Minibinder substitutions against a phage DNA packaging protein

The binder covers a mostly helical surface of a phage DNA packaging protein from Lactobacillaceae. A tryptophan, a methionine and several leucines and isoleucines form nonpolar ground, bordered by acidic side chains and short stretches of loop. The binder is a 70-residue helical minibinder that faces this surface with its second and fourth helices. All structures and binding effects described here are computed, and none is measured.

Target sequence: MADETDELLDDLKLSLRIDGDDDDSLLNRLLSAARSNIVGKVGNNITGFYDHNDEFNWAVMLLASHWYINRSATDDVERYETPIALEDLTLSLKELYLVAERGVDDGQTDSGISI

Starting binder sequence: SFSEEYKGLSDEERKEAFRELSREYLRMDDDIDAAIRIAEELAKESDSELAVEYRMMAAMFKKKREKAAQ

Computed backbone of the complex, before any changes:
């Protein structure tokens, strides 16, 4: 539900100790970019895999918080190490995704256009 | 217990503790309440970014505990 997104913003702000709403637009953009980044690493062919997924939400918040904390050092972005837990969570998500993918084992619908 | 073993750690030991705790979250092997207390204590002992990461880890364990209580 849309409430999960609002909850994630609130949780991220608590971890960062942010009291106001001045950075909400930036934080939401970072959360959106982090979601796309993690999905790209894990997989995007299983509907609902990321719904109510606490490991995914944790990885997203870690990455968004990392970018937020280091936002003033944009000219050296490649030199900042990713959060340690992000690597472990991404690996765990990938393993879970591969297990789920084997269970589904769905081929894509073949558009089957012969000319 | 985990809490006594985590006091006064070096930076490298704190990073290793973070890896250990994240793996325990993934395995669901241990007492969630103890994991929360350890993460919160490590947040107090850590630098600004690692402190944020430990606070977030504690929040994730709390959420897992809430779901288990349903």

At the outset, binder helix 2 lies along the target's I84, A85, W58 and L89. Binder helix 4 runs from the target's H66 and N70, past S15 and L62, to the acidic E7, D11 and D54. Substitutions are always in the binder. Each candidate is made from, and compared with, the current lead, which to begin with is the starting design.

The first candidate, V52->F, is predicted to destabilize the complex severely. The valine on helix 4 nestles against the target's S15, L16 and I69, and with phenylalanine the binder cannot be placed reliably. The likely reading is that this spot accommodates a small branched side chain but has no room for a ring.

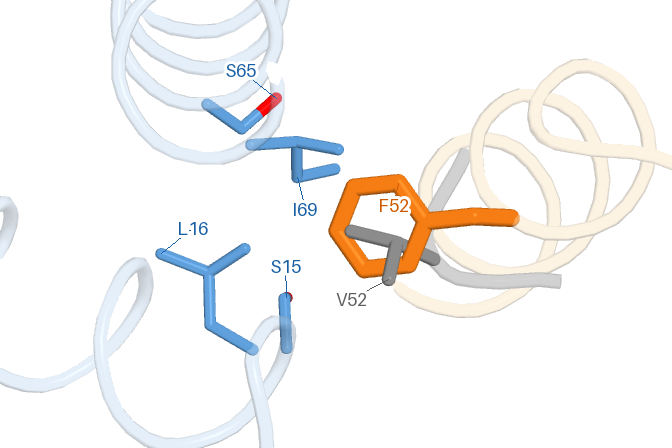
V52->F beside target S15, L16, S65 and I69, with the old side chain in gray, the new one in orange and target residues in blue. Here and below, any dashes link polar atoms that lie close in one sampled model; only those that persist from model to model count as bonds in the text.

K15->Y, on helix 2, ranks worse. The lysine rests against the target's loop residue I84, whereas the tyrosine version yields no trustworthy model of the complex. A rigid ring may fit this edge less easily than a flexible chain, though there are no new contacts to confirm it.

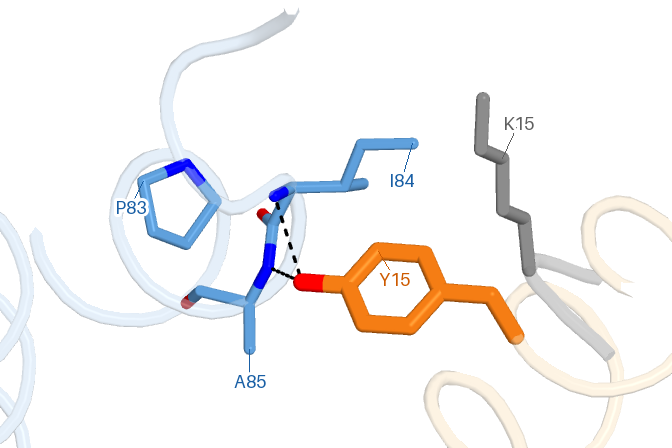
K15->Y with target P83, I84 and A85.

S22->V together with A59->I is predicted to be beneficial. On helix 2, the serine only grazes the target's W58, A85 and D88, while valine settles against W58, A85 and L89. On helix 4, the alanine has no lasting contact, while isoleucine reaches the target's D11 and L14. Both plausibly fill spare space with nonpolar bulk, and their shares of the gain cannot be separated. This candidate becomes the current lead.

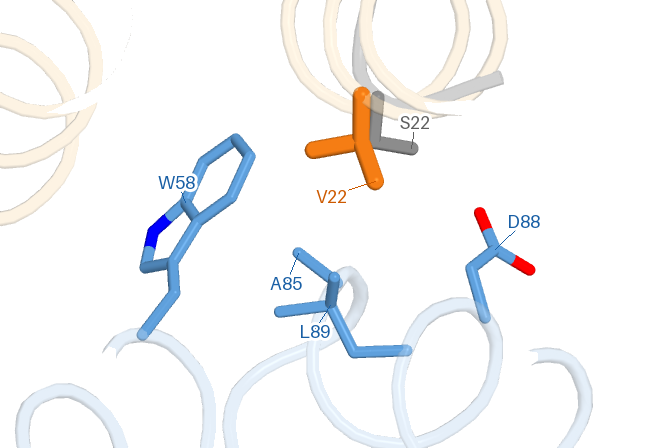
S22->V with target W58, A85, D88 and L89.

The candidate with R55->Q and K63->R, both on helix 4, ranks worse. R55 donates a hydrogen bond to the backbone of target S15 and leans on target R17, despite their like charges. Glutamine removes that repulsion but keeps only a simple contact with S15. R63 preserves the lysine's salt bridges to target E7 and D11, so suspicion falls mainly on position 55, although neither change is tested alone.

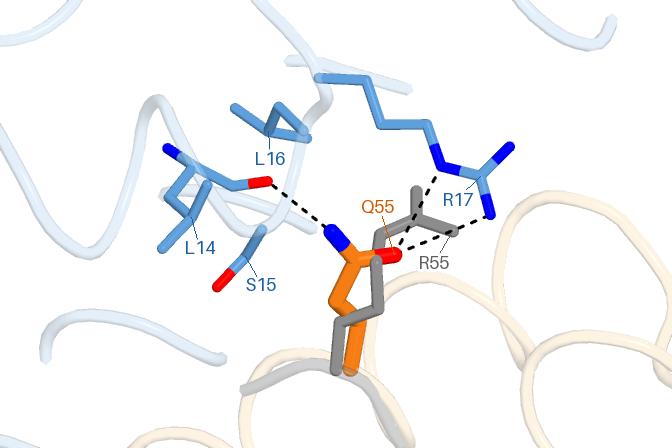
R55->Q with target L14, S15, L16 and R17.

Combining M57->I with K63->M is predicted to be neutral, and the current lead is kept. Isoleucine touches target W58, as the methionine does. M63 gives up the salt bridges and merely brushes target D11 and D54, and binder V22 loses target L89. Either these exposed salt bridges are worth little, or the change at 57 offsets their loss.

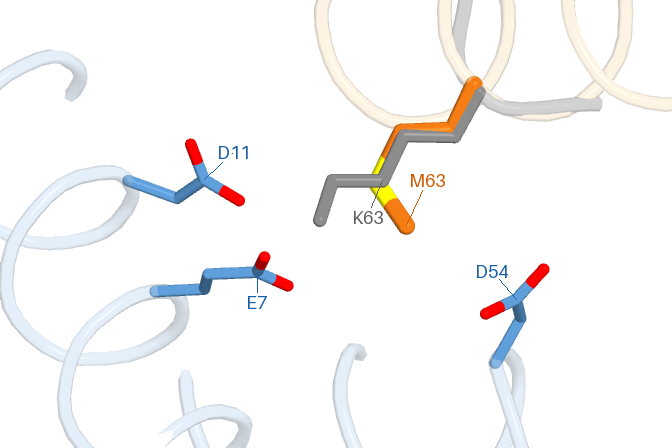
K63->M with target E7, D11 and D54.

K15->Q with M57->A is predicted to stabilize the complex greatly. Each new residue keeps its predecessor's partner, target I84 for Q15 and target W58 for A57. The differences appear elsewhere: binder E53 gains a hydrogen bond to the backbone of target I84, and binder R23 and L26 reach target D88, while binder F18 and V22 let go of target A85 and L89, respectively. A smaller residue against the tryptophan may let the helices seat differently, but the credit belongs to the pair. Both substitutions enter the current lead.

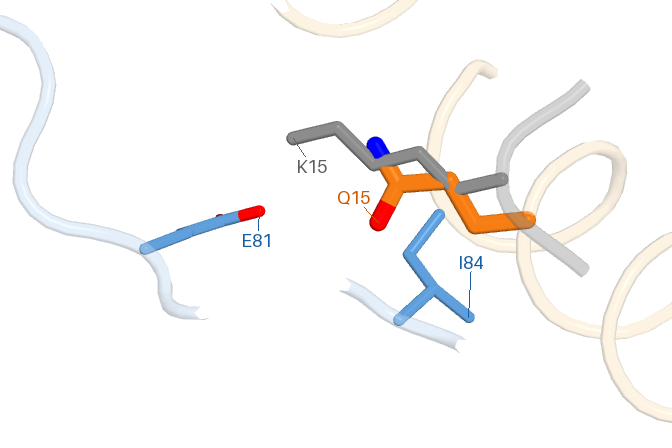
K15->Q with target E81 and I84.

F61->H ranks far worse. In the current lead this helix 4 phenylalanine lies against target W58, which the smaller, more polar histidine hardly reaches. Helix 2 also shifts: binder F18 moves toward target W58, L62 and A85, and the contacts of Q15 and F18 with target I84 disappear. This suggests that a large nonpolar ring at 61 helps hold the arrangement around the tryptophan.

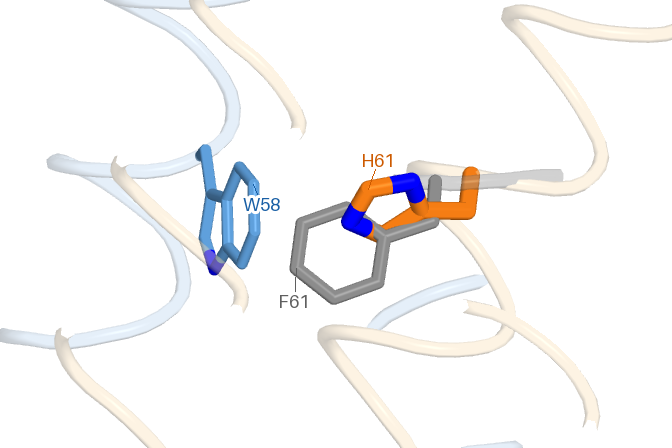
F61->H with target W58.

A candidate carrying L26->Y and F61->M is predicted to be very harmful. The leucine on helix 2 spans target E55, D88 and S92, but tyrosine retains only E55. M61 has no consistent contact with the target, so this position again loses its hold on W58. A new salt bridge from binder R19 to target D88 evidently does not compensate. Either substitution, or both, could be responsible.

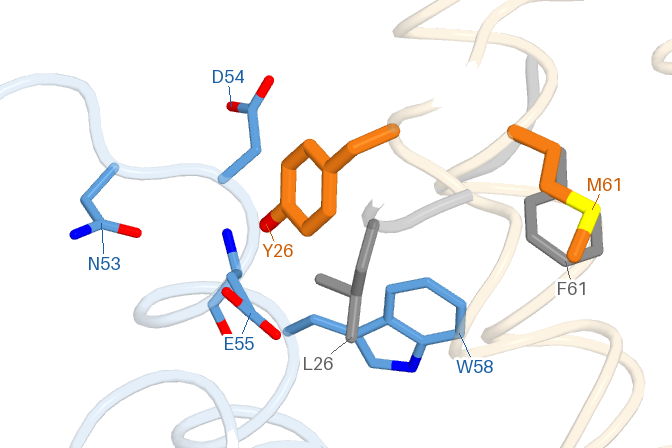
L26->Y and F61->M with target N53, D54, E55 and W58, the old binder overlaid on the new pose.

For E53->P, the prediction is strongly deleterious. The glutamate lies against target L62, P83 and I84 and forms hydrogen bonds to the backbone of I84 and A85. Proline retains just a faint contact with L62, and the salt bridge from binder R23 to target D88 also goes. Proline cannot replace the carboxylate as an acceptor, and it probably distorts helix 4 as well.

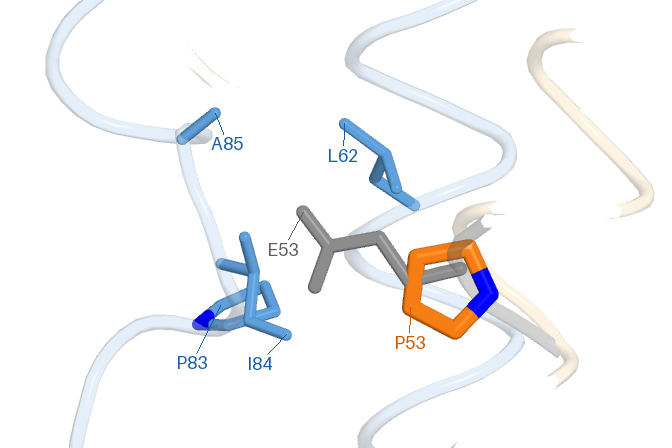
E53->P with target L62, P83, I84 and A85.

A35->P also ranks far worse. The position is on helix 3, and neither residue makes a steady contact with the target. Even so, binder Q15 and F18 lose target I84, and R23 loses its close fit with target D88. The effect is presumably indirect, with proline disturbing a helix that supports the binding face.

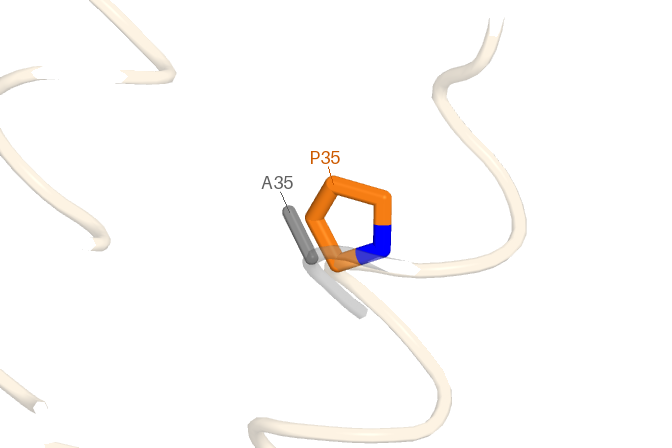
A35->P, with no target residue close enough to be drawn.

Q15->W paired with M56->K is predicted to destabilize the complex substantially. In the current lead, Q15 touches target I84, and M56 on helix 4 sits among target S15, W58, M61 and L62. The new candidate has no dependable docked structure. Burying a charge in that largely nonpolar pocket should be costly, and the ring at 15 recalls the earlier tyrosine, so both changes are suspect.

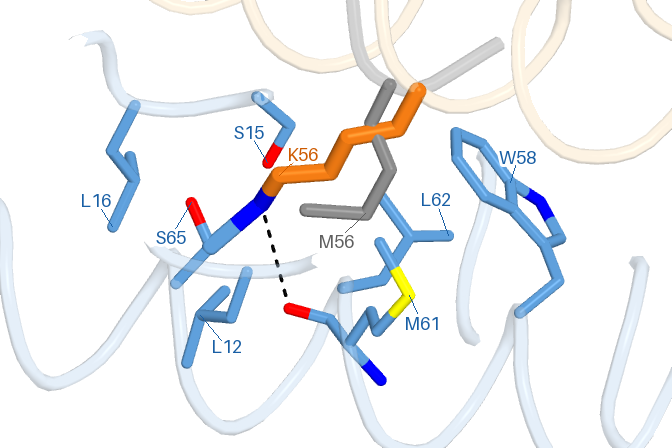
M56->K with target L12, S15, L16, W58, M61, L62 and S65.

With Q15->E and R19->S, the design ranks worse. Both original helix 2 residues lie against target I84, and both replacements only skim that area. Binder F18 and E53 lose I84 too, including the hydrogen bond from E53 to its backbone. Serine is probably too short to cover the isoleucine, and the added negative charge may be unwelcome near target E81 and D88.

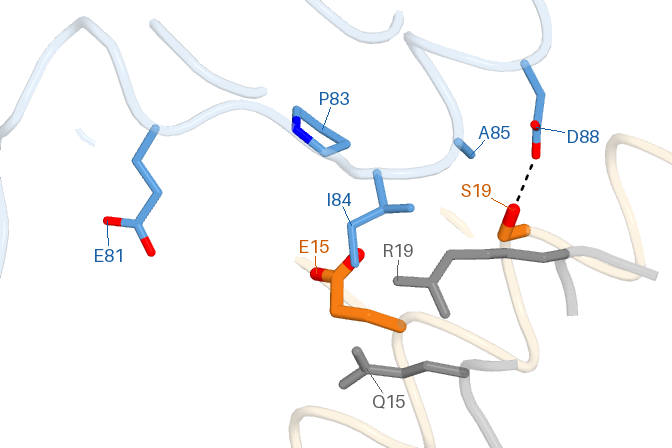
R19->S and Q15->E with target E81, P83, I84, A85 and D88.

R55->Q with M56->W is predicted to be highly deleterious. Q55 again lacks the arginine's hydrogen bond to the backbone of target S15. W56 makes its own hydrogen bond to S15 and touches target D11 and M61, but leaves W58 and L62. Binder K63 also loses its salt bridges. The indole may be too large for the pocket and displace helix 4, although its effect is mixed with that of Q55.

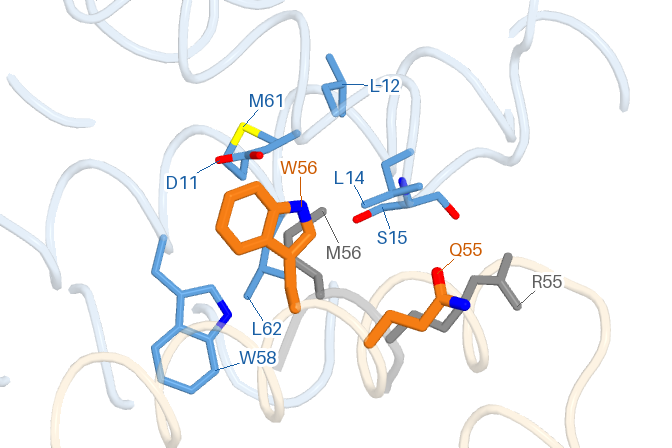
M56->W and R55->Q with target D11, L12, L14, S15, W58, M61 and L62.

A57->G ranks much worse. The alanine methyl group meets target W58, while glycine scarcely touches it. Binder F18 slides from target I84 toward W58, and E53 loses its hydrogen bond to the I84 backbone. Glycine likely costs both a snug contact and helix stability.

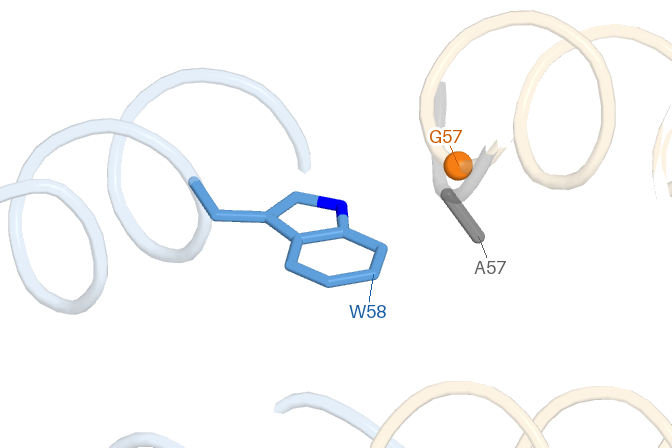
A57->G with target W58.

M56->I, on its own, is predicted to be helpful. Isoleucine keeps the methionine's contacts with target S15, M61 and L62 but gives up W58. Meanwhile binder L50 reaches target I84, and binder M60 reaches target M61. A compact, less flexible nonpolar side chain may fill the pocket while letting its neighbors draw closer. This candidate takes over as the current lead.

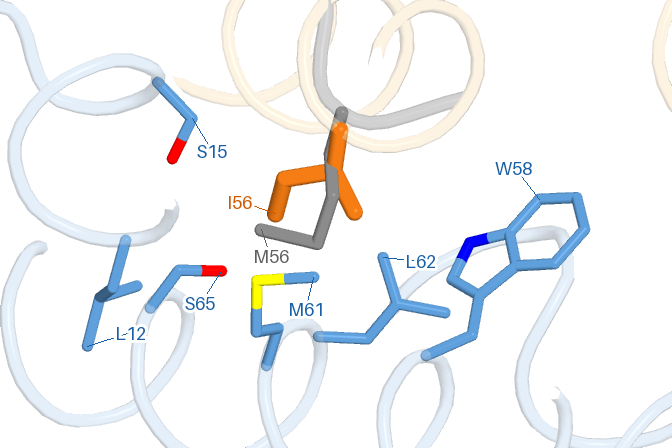
M56->I with target L12, S15, W58, M61, L62 and S65.

L26->N plus A57->F is predicted to be very harmful. Asparagine forms a hydrogen bond with target E55 but abandons the leucine's contacts with D88 and S92. F57 still touches target W58, and binder E49 loses its close fit against target H66. Lost nonpolar cover at 26 and crowding at 57 are both plausible causes.

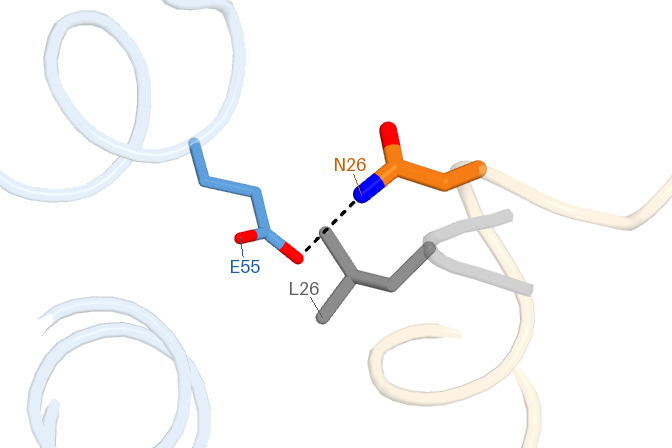
L26->N with target E55, the old binder overlaid on the new pose.

The best design overall is the M56->I candidate, which carries K15->Q, S22->V, M56->I, M57->A and A59->I. It ranks far better than the starting design, and its interface is modelled with confidence.

Final binder sequence: SFSEEYKGLSDEERQEAFRELVREYLRMDDDIDAAIRIAEELAKESDSELAVEYRIAAIMFKKKREKAAQ

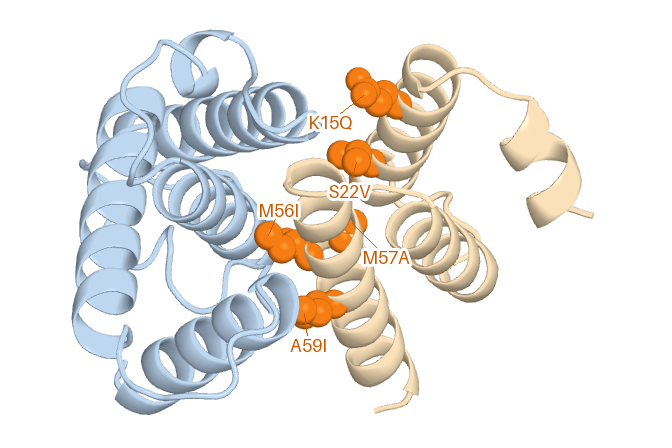
The whole final complex, with the target in pale blue, the binder in pale orange and side chains that differ from the start as orange spheres.

Against this target, the predictions favor closely fitted nonpolar side chains around W58, M61 and L62. On the binder, that means isoleucine at 56, alanine at 57 and phenylalanine at 61, with V22, Y25 and M60 completing the cover of the tryptophan. A small valine at 52 suits the space by target L16 and I69, isoleucine at 59 reaches target L14, and leucine at 26 spans target E55, D88 and S92. The support for V22, I59, A57 and Q15 as gains comes from paired substitutions.

At the edges, the predictions favor keeping binder Q15, F18 and R19 against target I84, and keeping hydrogen bonds to the target backbone from E53 and R55. Binder E49 bonds to target H66 and N70, and R23, K63 and K67 pair with target acids, although the charge at 63 may be dispensable. They disfavor aromatic rings at 15 and 52, proline at 35 or 53, glycine at 57 and histidine at 61. On the weaker evidence of paired changes, they also argue against charge or great bulk at 56, a ring at 57, and replacing L26 with tyrosine or asparagine.